# Fitting a nanobody to a helical face of a carboxypeptidase

A protein surface that mixes exposed aromatic rings with small polar groups and charges poses a chemical problem: a binder has to cover the greasy parts while accommodating the polar atoms it cuts off from water. The site studied here was such a surface, a largely helical face of a putative D-alanyl-D-alanine carboxypeptidase from a prokaryotic dsDNA virus.

Target sequence: MPKRQAELEKLRDPFYSAIKWMIFLIEKEGLPLTVFETYRGADRQNYLKEKGLSNAGASQSPHNYGLAADFILDTDKCDVRKREWPEGSGVFYPDAWDYDSKEGKHAFIRLGEIAKSLGLVWGGDWKSLKDYPHVEMPEWRKNI

Starting binder, a nanobody (VHH) of 112 residues: EVQLVESGGGLVQAGGSLRLSCVASGITVETSLLAWYRQPPGNERDWVATIRKDTTMYADSVKGRFTVSRDNAKNTLYLQMNSLEPEDTATYYCWDFQSQIWGQGTLVTVSS

Residues were numbered sequentially along each chain, without an antibody numbering scheme. Every gain, loss and unchanged result, like every structure, came from computation and not from measurement.

In the starting model, binder Leu33 in CDR1 and Thr50, Arg52, Thr55 and Met57 in CDR2 gathered around target Trp21. From CDR3, Phe97 lay against target Ser17, Ala18 and Leu118, and Gln100 reached target Pro138. Binder Tyr37, Trp47, Trp95 and Trp102 together covered target Asp13, Pro14 and Ser17. Each variant was made from the best design so far, called the parent, and compared with it.

## The surface around target Leu118

The L33M variant ranked lower than its parent. Binder Leu33 had rested against target Trp21 and Leu118, whereas the methionine variant could not be placed reliably on the target. Methionine is also hydrophobic, so its greater length and flexibility may have been the difficulty.

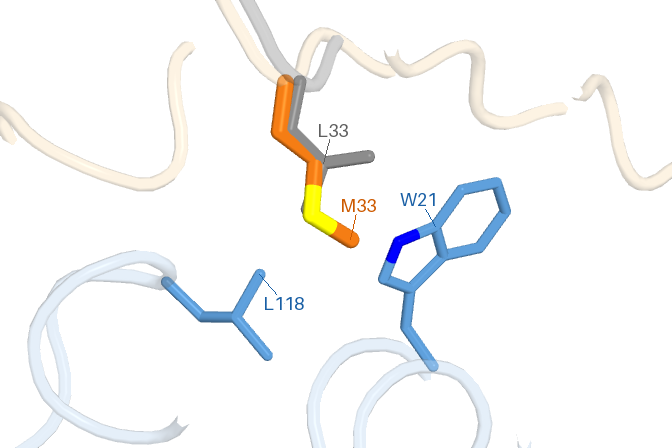
L33M beside target Trp21 and Leu118, with the old side chain in gray, the new one in orange and target residues in blue. Only one of the repeated predictions is pictured each time, with dashes for its possible hydrogen bonds; some don't hold up in repeat predictions, and the text doesn't count them.

With F97E, the predicted effect was strongly negative. The binder's phenyl ring had covered target Ser17, Ala18 and Leu118, and no dependable model of the complex emerged with glutamate. A carboxylate is costly to remove from water, and this uncharged patch probably offered little in return.

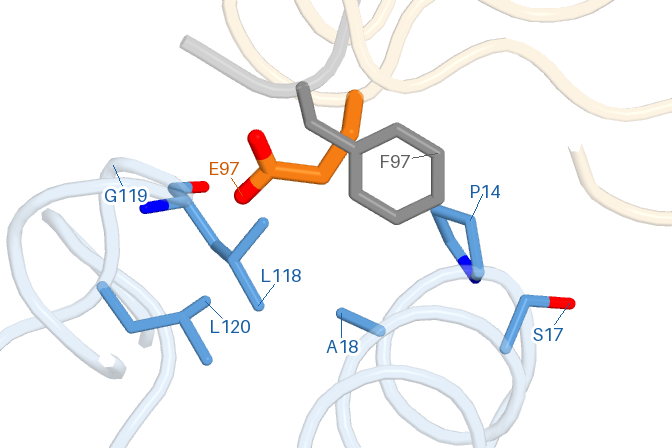
F97E among target residues including Ser17, Ala18 and Leu118.

A variant combining T50E, F97L and Q98V ranked far lower. In the parent, binder Thr50 touched target Trp21, Phe97 occupied its patch, and Gln98 only grazed the target stretch from Lys116 to Gly119. The variant's binding geometry was uncertain, and this result alone could not assign the loss to any one substitution.

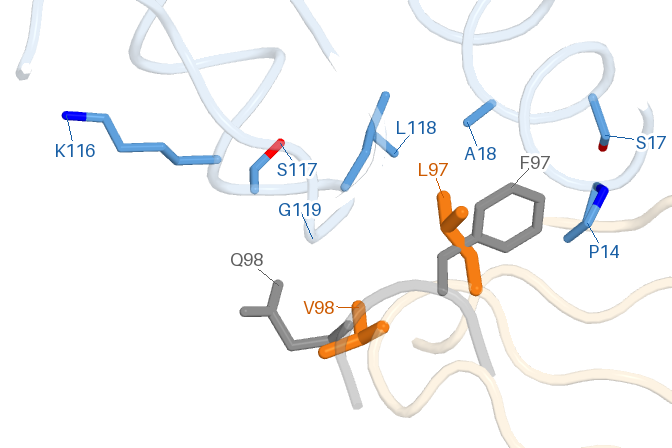
F97L and Q98V near target Ser17, Ala18 and Lys116 through Gly119.

F97L alone was strongly disfavored by the calculation, and again left no trustworthy geometry. Leucine kept the hydrophobic character of binder position 97, so the patch at target Ser17, Ala18 and Leu118 seemed to call for the reach or flat face of a ring. This substitution sufficed for a large loss, leaving the effects of T50E and Q98V unknown.

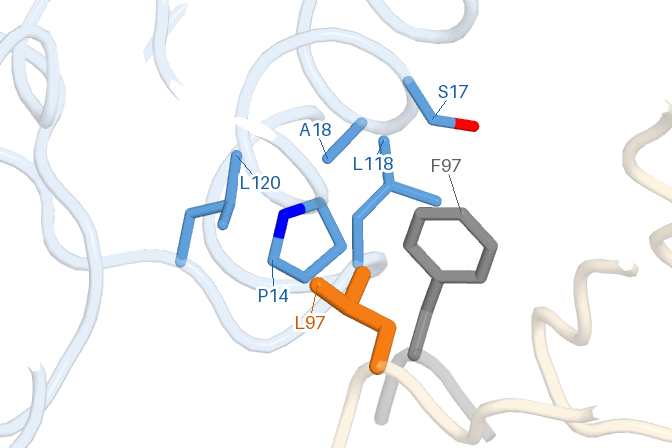
F97L with target Pro14, Ser17, Ala18, Leu118 and Leu120.

F97Y made the modelled interaction much stronger, and this variant became the parent. Binder Tyr97 kept the ring's contacts with target Ser17, Ala18 and Leu118 and added a hydrogen bond to Ser17. Tyrosine differs from phenylalanine only by a hydroxyl, so the gain plausibly came from satisfying a polar neighbor without giving up any packing.

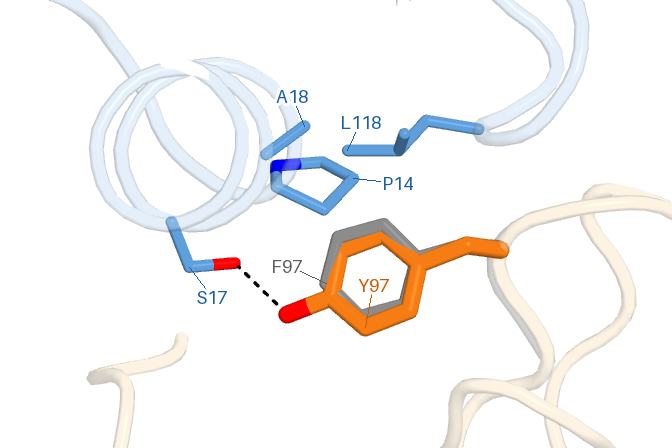
F97Y next to target Pro14, Ser17, Ala18 and Leu118.

## The flanks near target Lys28 and Pro138

Introduced together, T55D, M57L and Q98R ranked higher, and all three were carried forward. Binder Asp55 retained threonine's contacts with target Trp21 and Phe24 and gained a salt bridge to target Lys28. Binder Leu57 lay against the same rings, as methionine had.

Binder Gln98, which in this parent hydrogen-bonded to the backbone of target Lys116, gave way to an arginine that only brushed target Ser117, Leu118 and Gly119. Binder Gln100 also lost its contact with target Pro138. The salt bridge was a plausible source of the net gain, but the contributions were not separated.

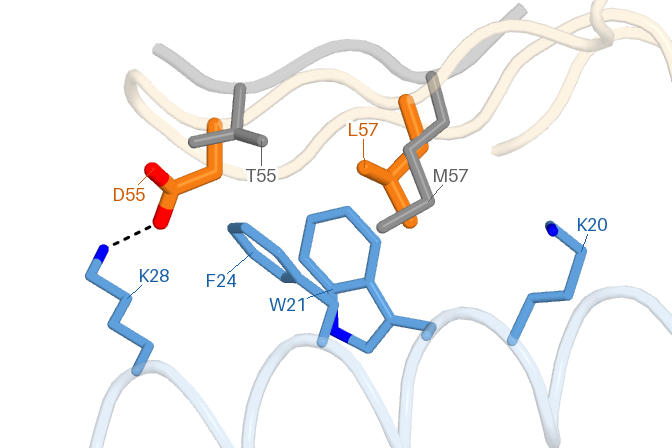
T55D and M57L alongside target Lys20, Trp21, Phe24 and Lys28.

The predicted effect of Q100L was negative. In the new parent, binder Gln100 formed a hydrogen bond to the backbone of target Leu118, while leucine made only glancing contact with target Met137 and Pro138. The substitution apparently surrendered a polar interaction without burying enough hydrophobic surface to compensate.

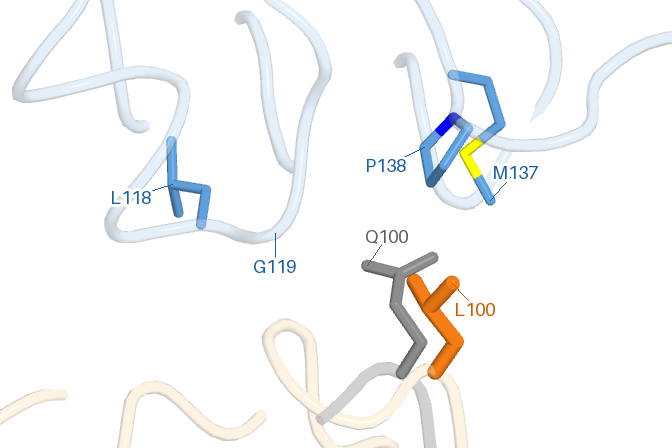
Q100L near target Leu118, Gly119, Met137 and Pro138.

## The helix carrying target Ser17, Trp21 and Phe24

Y97F, which restored the starting residue, ranked far lower. Binder Phe97 still sat against target Ser17, Ala18 and Leu118, but the hydrogen bond to Ser17 was gone. Adding the hydroxyl in one background and removing it in another had large, opposite effects, which supported the inference that this bond mattered.

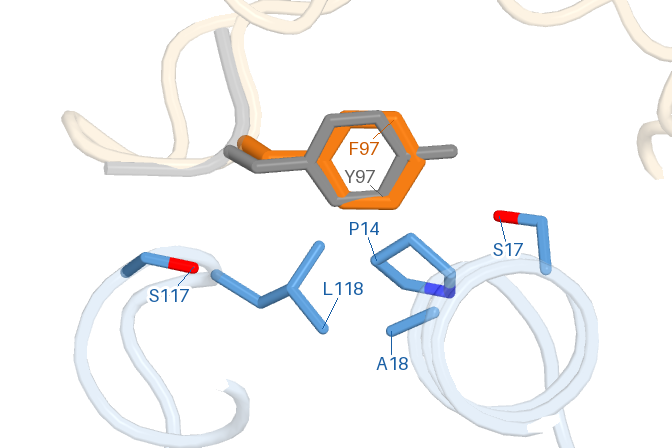
Y97F with target residues including Ser17, Ala18 and Leu118.

L33V was favored by the calculation and passed into the parent. Binder Val33 touched target Trp21 and Leu118 just as leucine had, so the contacts did not explain the gain. Taken with the methionine result, it suggested that a compact side chain fitted here more comfortably than a longer, more flexible one.

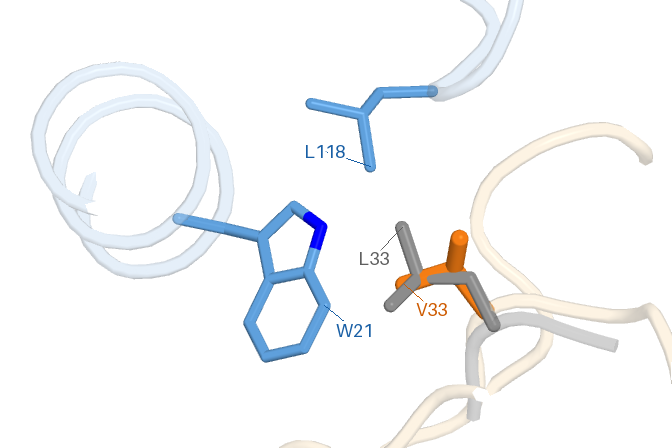
L33V beside target Trp21 and Leu118.

After L57T, the modelled interaction became much weaker. Binder Leu57 had leaned on target Trp21 and Phe24, and the threonine variant had no well-defined position on the target. Threonine is shorter and more polar than either leucine or the original methionine, and probably covered these aromatic surfaces poorly.

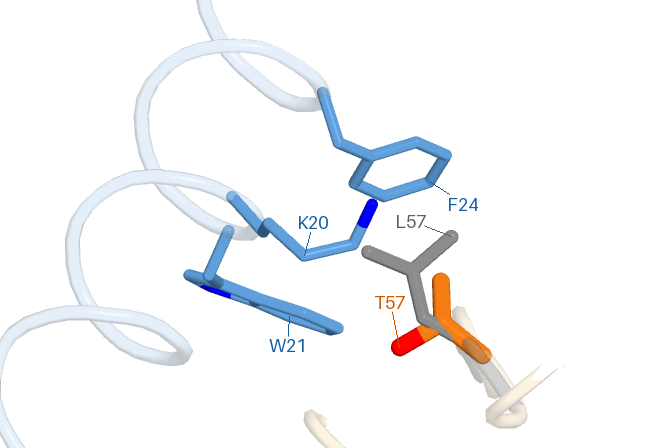
L57T laid onto the parent's pose, with target Lys20, Trp21 and Phe24.

The D55L variant ranked far below the parent. Binder Asp55 had paired with target Lys28 while touching Trp21 and Phe24 of the same helix, and the contacts of leucine could not be established. Although a hydrophobic residue might seem suited to the neighboring rings, the result suggested that pairing with the lysine was worth more.

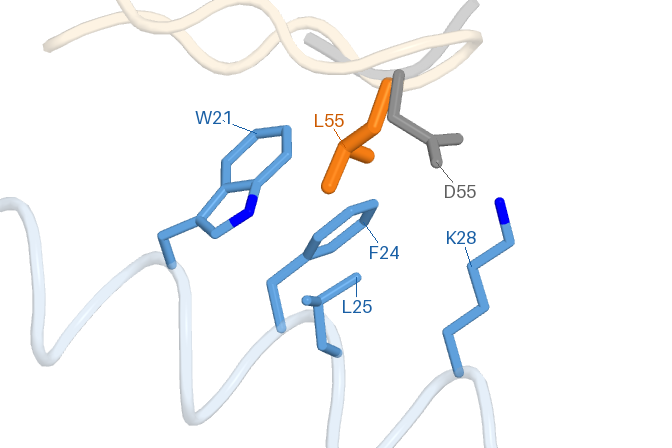
D55L superimposed on the parent's pose, near target Trp21, Phe24, Leu25 and Lys28.

Y97S had a large negative predicted effect. Binder Ser97 touched target Leu118 and hydrogen-bonded to its backbone, and binder Gln100 gained contact with target Met137. However, tyrosine's bond to target Ser17 and its packing against Ser17 and Ala18 disappeared. A hydroxyl alone seemed insufficient without the ring to position it and fill the space.

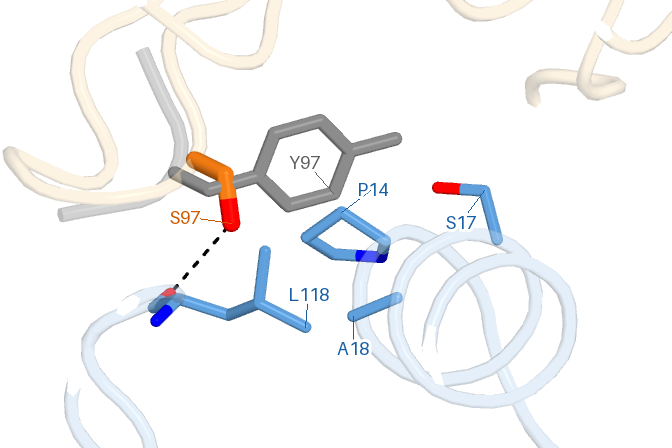
Y97S among target Pro14, Ser17, Ala18 and Leu118.

R52F left the ranking essentially unchanged, and the parent kept its arginine. Both side chains at binder position 52 rested against target Trp21. A guanidinium group and a phenyl ring can each lie against an indole, which may explain why such different residues served about equally well.

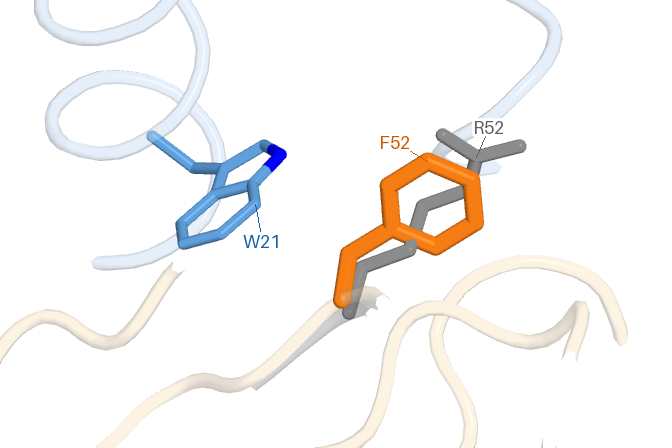
R52F next to target Trp21.

With D55N, the modelled interaction weakened greatly, and the variant's placement was unreliable. Asparagine is almost the same size and shape as aspartate but cannot form the salt bridge to target Lys28. This was a cleaner comparison than D55L, and it pointed to negative charge as the valuable property at binder position 55.

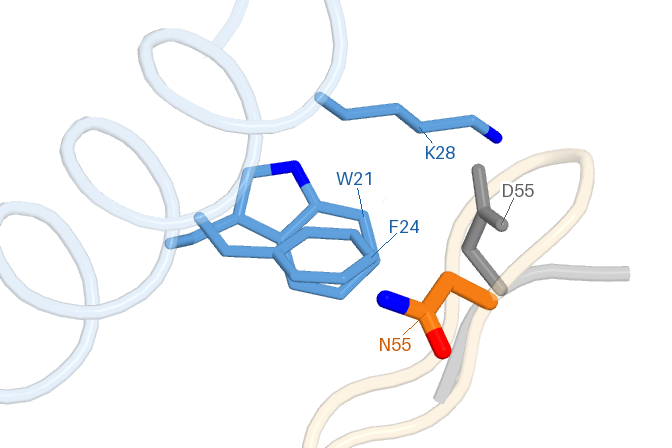
D55N laid onto the parent's pose, with target Trp21, Phe24 and Lys28.

The combination of R52L, D55S and Y97Q was heavily disfavored by the calculation. In the parent, binder Arg52 touched target Trp21, binder Asp55 paired with target Lys28, and binder Tyr97 bonded to target Ser17. No credible arrangement was found for the variant. Removing both the charge at 55 and the ring at 97 was consistent with earlier losses, although no single substitution could be blamed.

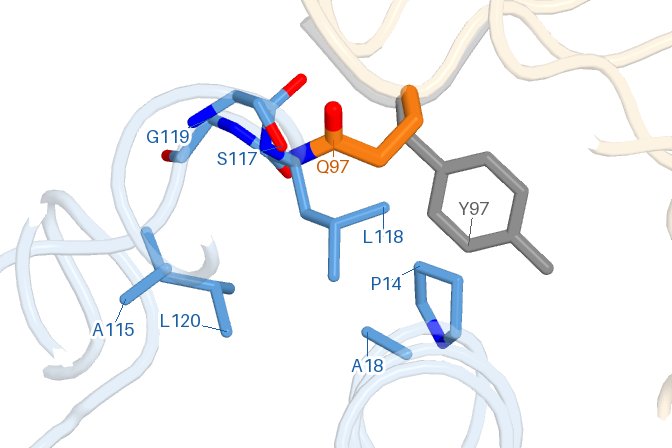
Y97Q overlaid on the parent's pose, near target residues including Pro14, Ala18 and Leu118.

Y97I ranked far lower than the parent. Binder Tyr97 had bonded to target Ser17 and covered target Ala18 and Leu118, whereas the isoleucine model was too uncertain to read contacts from. Isoleucine has neither a ring nor a hydroxyl, and, as with leucine, hydrophobic bulk alone appeared inadequate here.

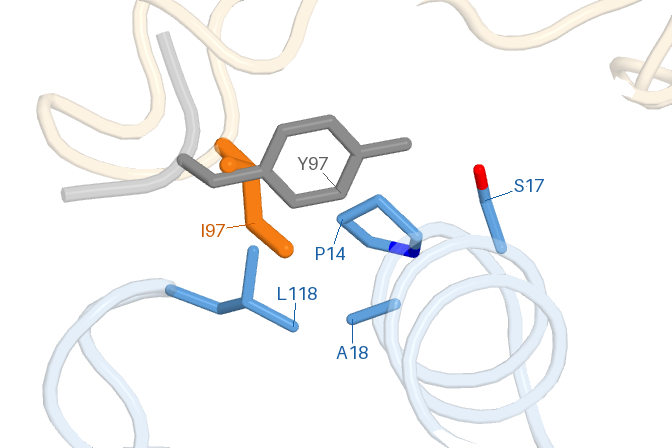
Y97I beside target Pro14, Ser17, Ala18 and Leu118.

## The interface as a whole

The best design overall was the parent established by L33V, which also carried T55D, M57L, F97Y and Q98R. It ranked far higher than the starting nanobody, and its interface was predicted with confidence.

Final sequence: EVQLVESGGGLVQAGGSLRLSCVASGITVETSVLAWYRQPPGNERDWVATIRKDDTLYADSVKGRFTVSRDNAKNTLYLQMNSLEPEDTATYYCWDYRSQIWGQGTLVTVSS

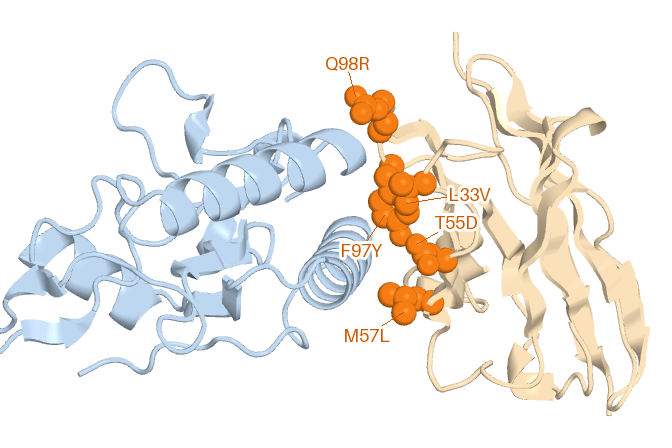
The whole final complex, with the target in pale blue, the binder in pale orange and the side chains that differ from the start as orange spheres.

The predictions most clearly favored tyrosine at binder position 97, where it covered target Ala18 and Leu118 and hydrogen-bonded to target Ser17, and aspartate at binder position 55, opposite target Lys28. Around target Trp21, they favored hydrophobic binder residues of suitable size: a compact valine at 33 and a leucine at 57 that also reached target Phe24. Binder position 100 did better with glutamine, which bonded to the backbone of target Leu118, while position 52 accepted arginine or phenylalanine. Binder Tyr37, Trp47, Trp95 and Trp102 stayed in the interface but were never varied, and positions 50 and 98 were never changed alone, so their preferences remained open.

The choices to avoid in the binder, according to the calculations, were removing the ring or the hydroxyl at 97, exchanging the aspartate at 55 for a neutral residue, and placing threonine at 57, methionine at 33 or leucine at 100. Overall, the predictions favored close-fitting nonpolar cover for the target's Trp21, Phe24 and Leu118, together with a hydrogen-bond partner for its Ser17 and a negative charge for its Lys28.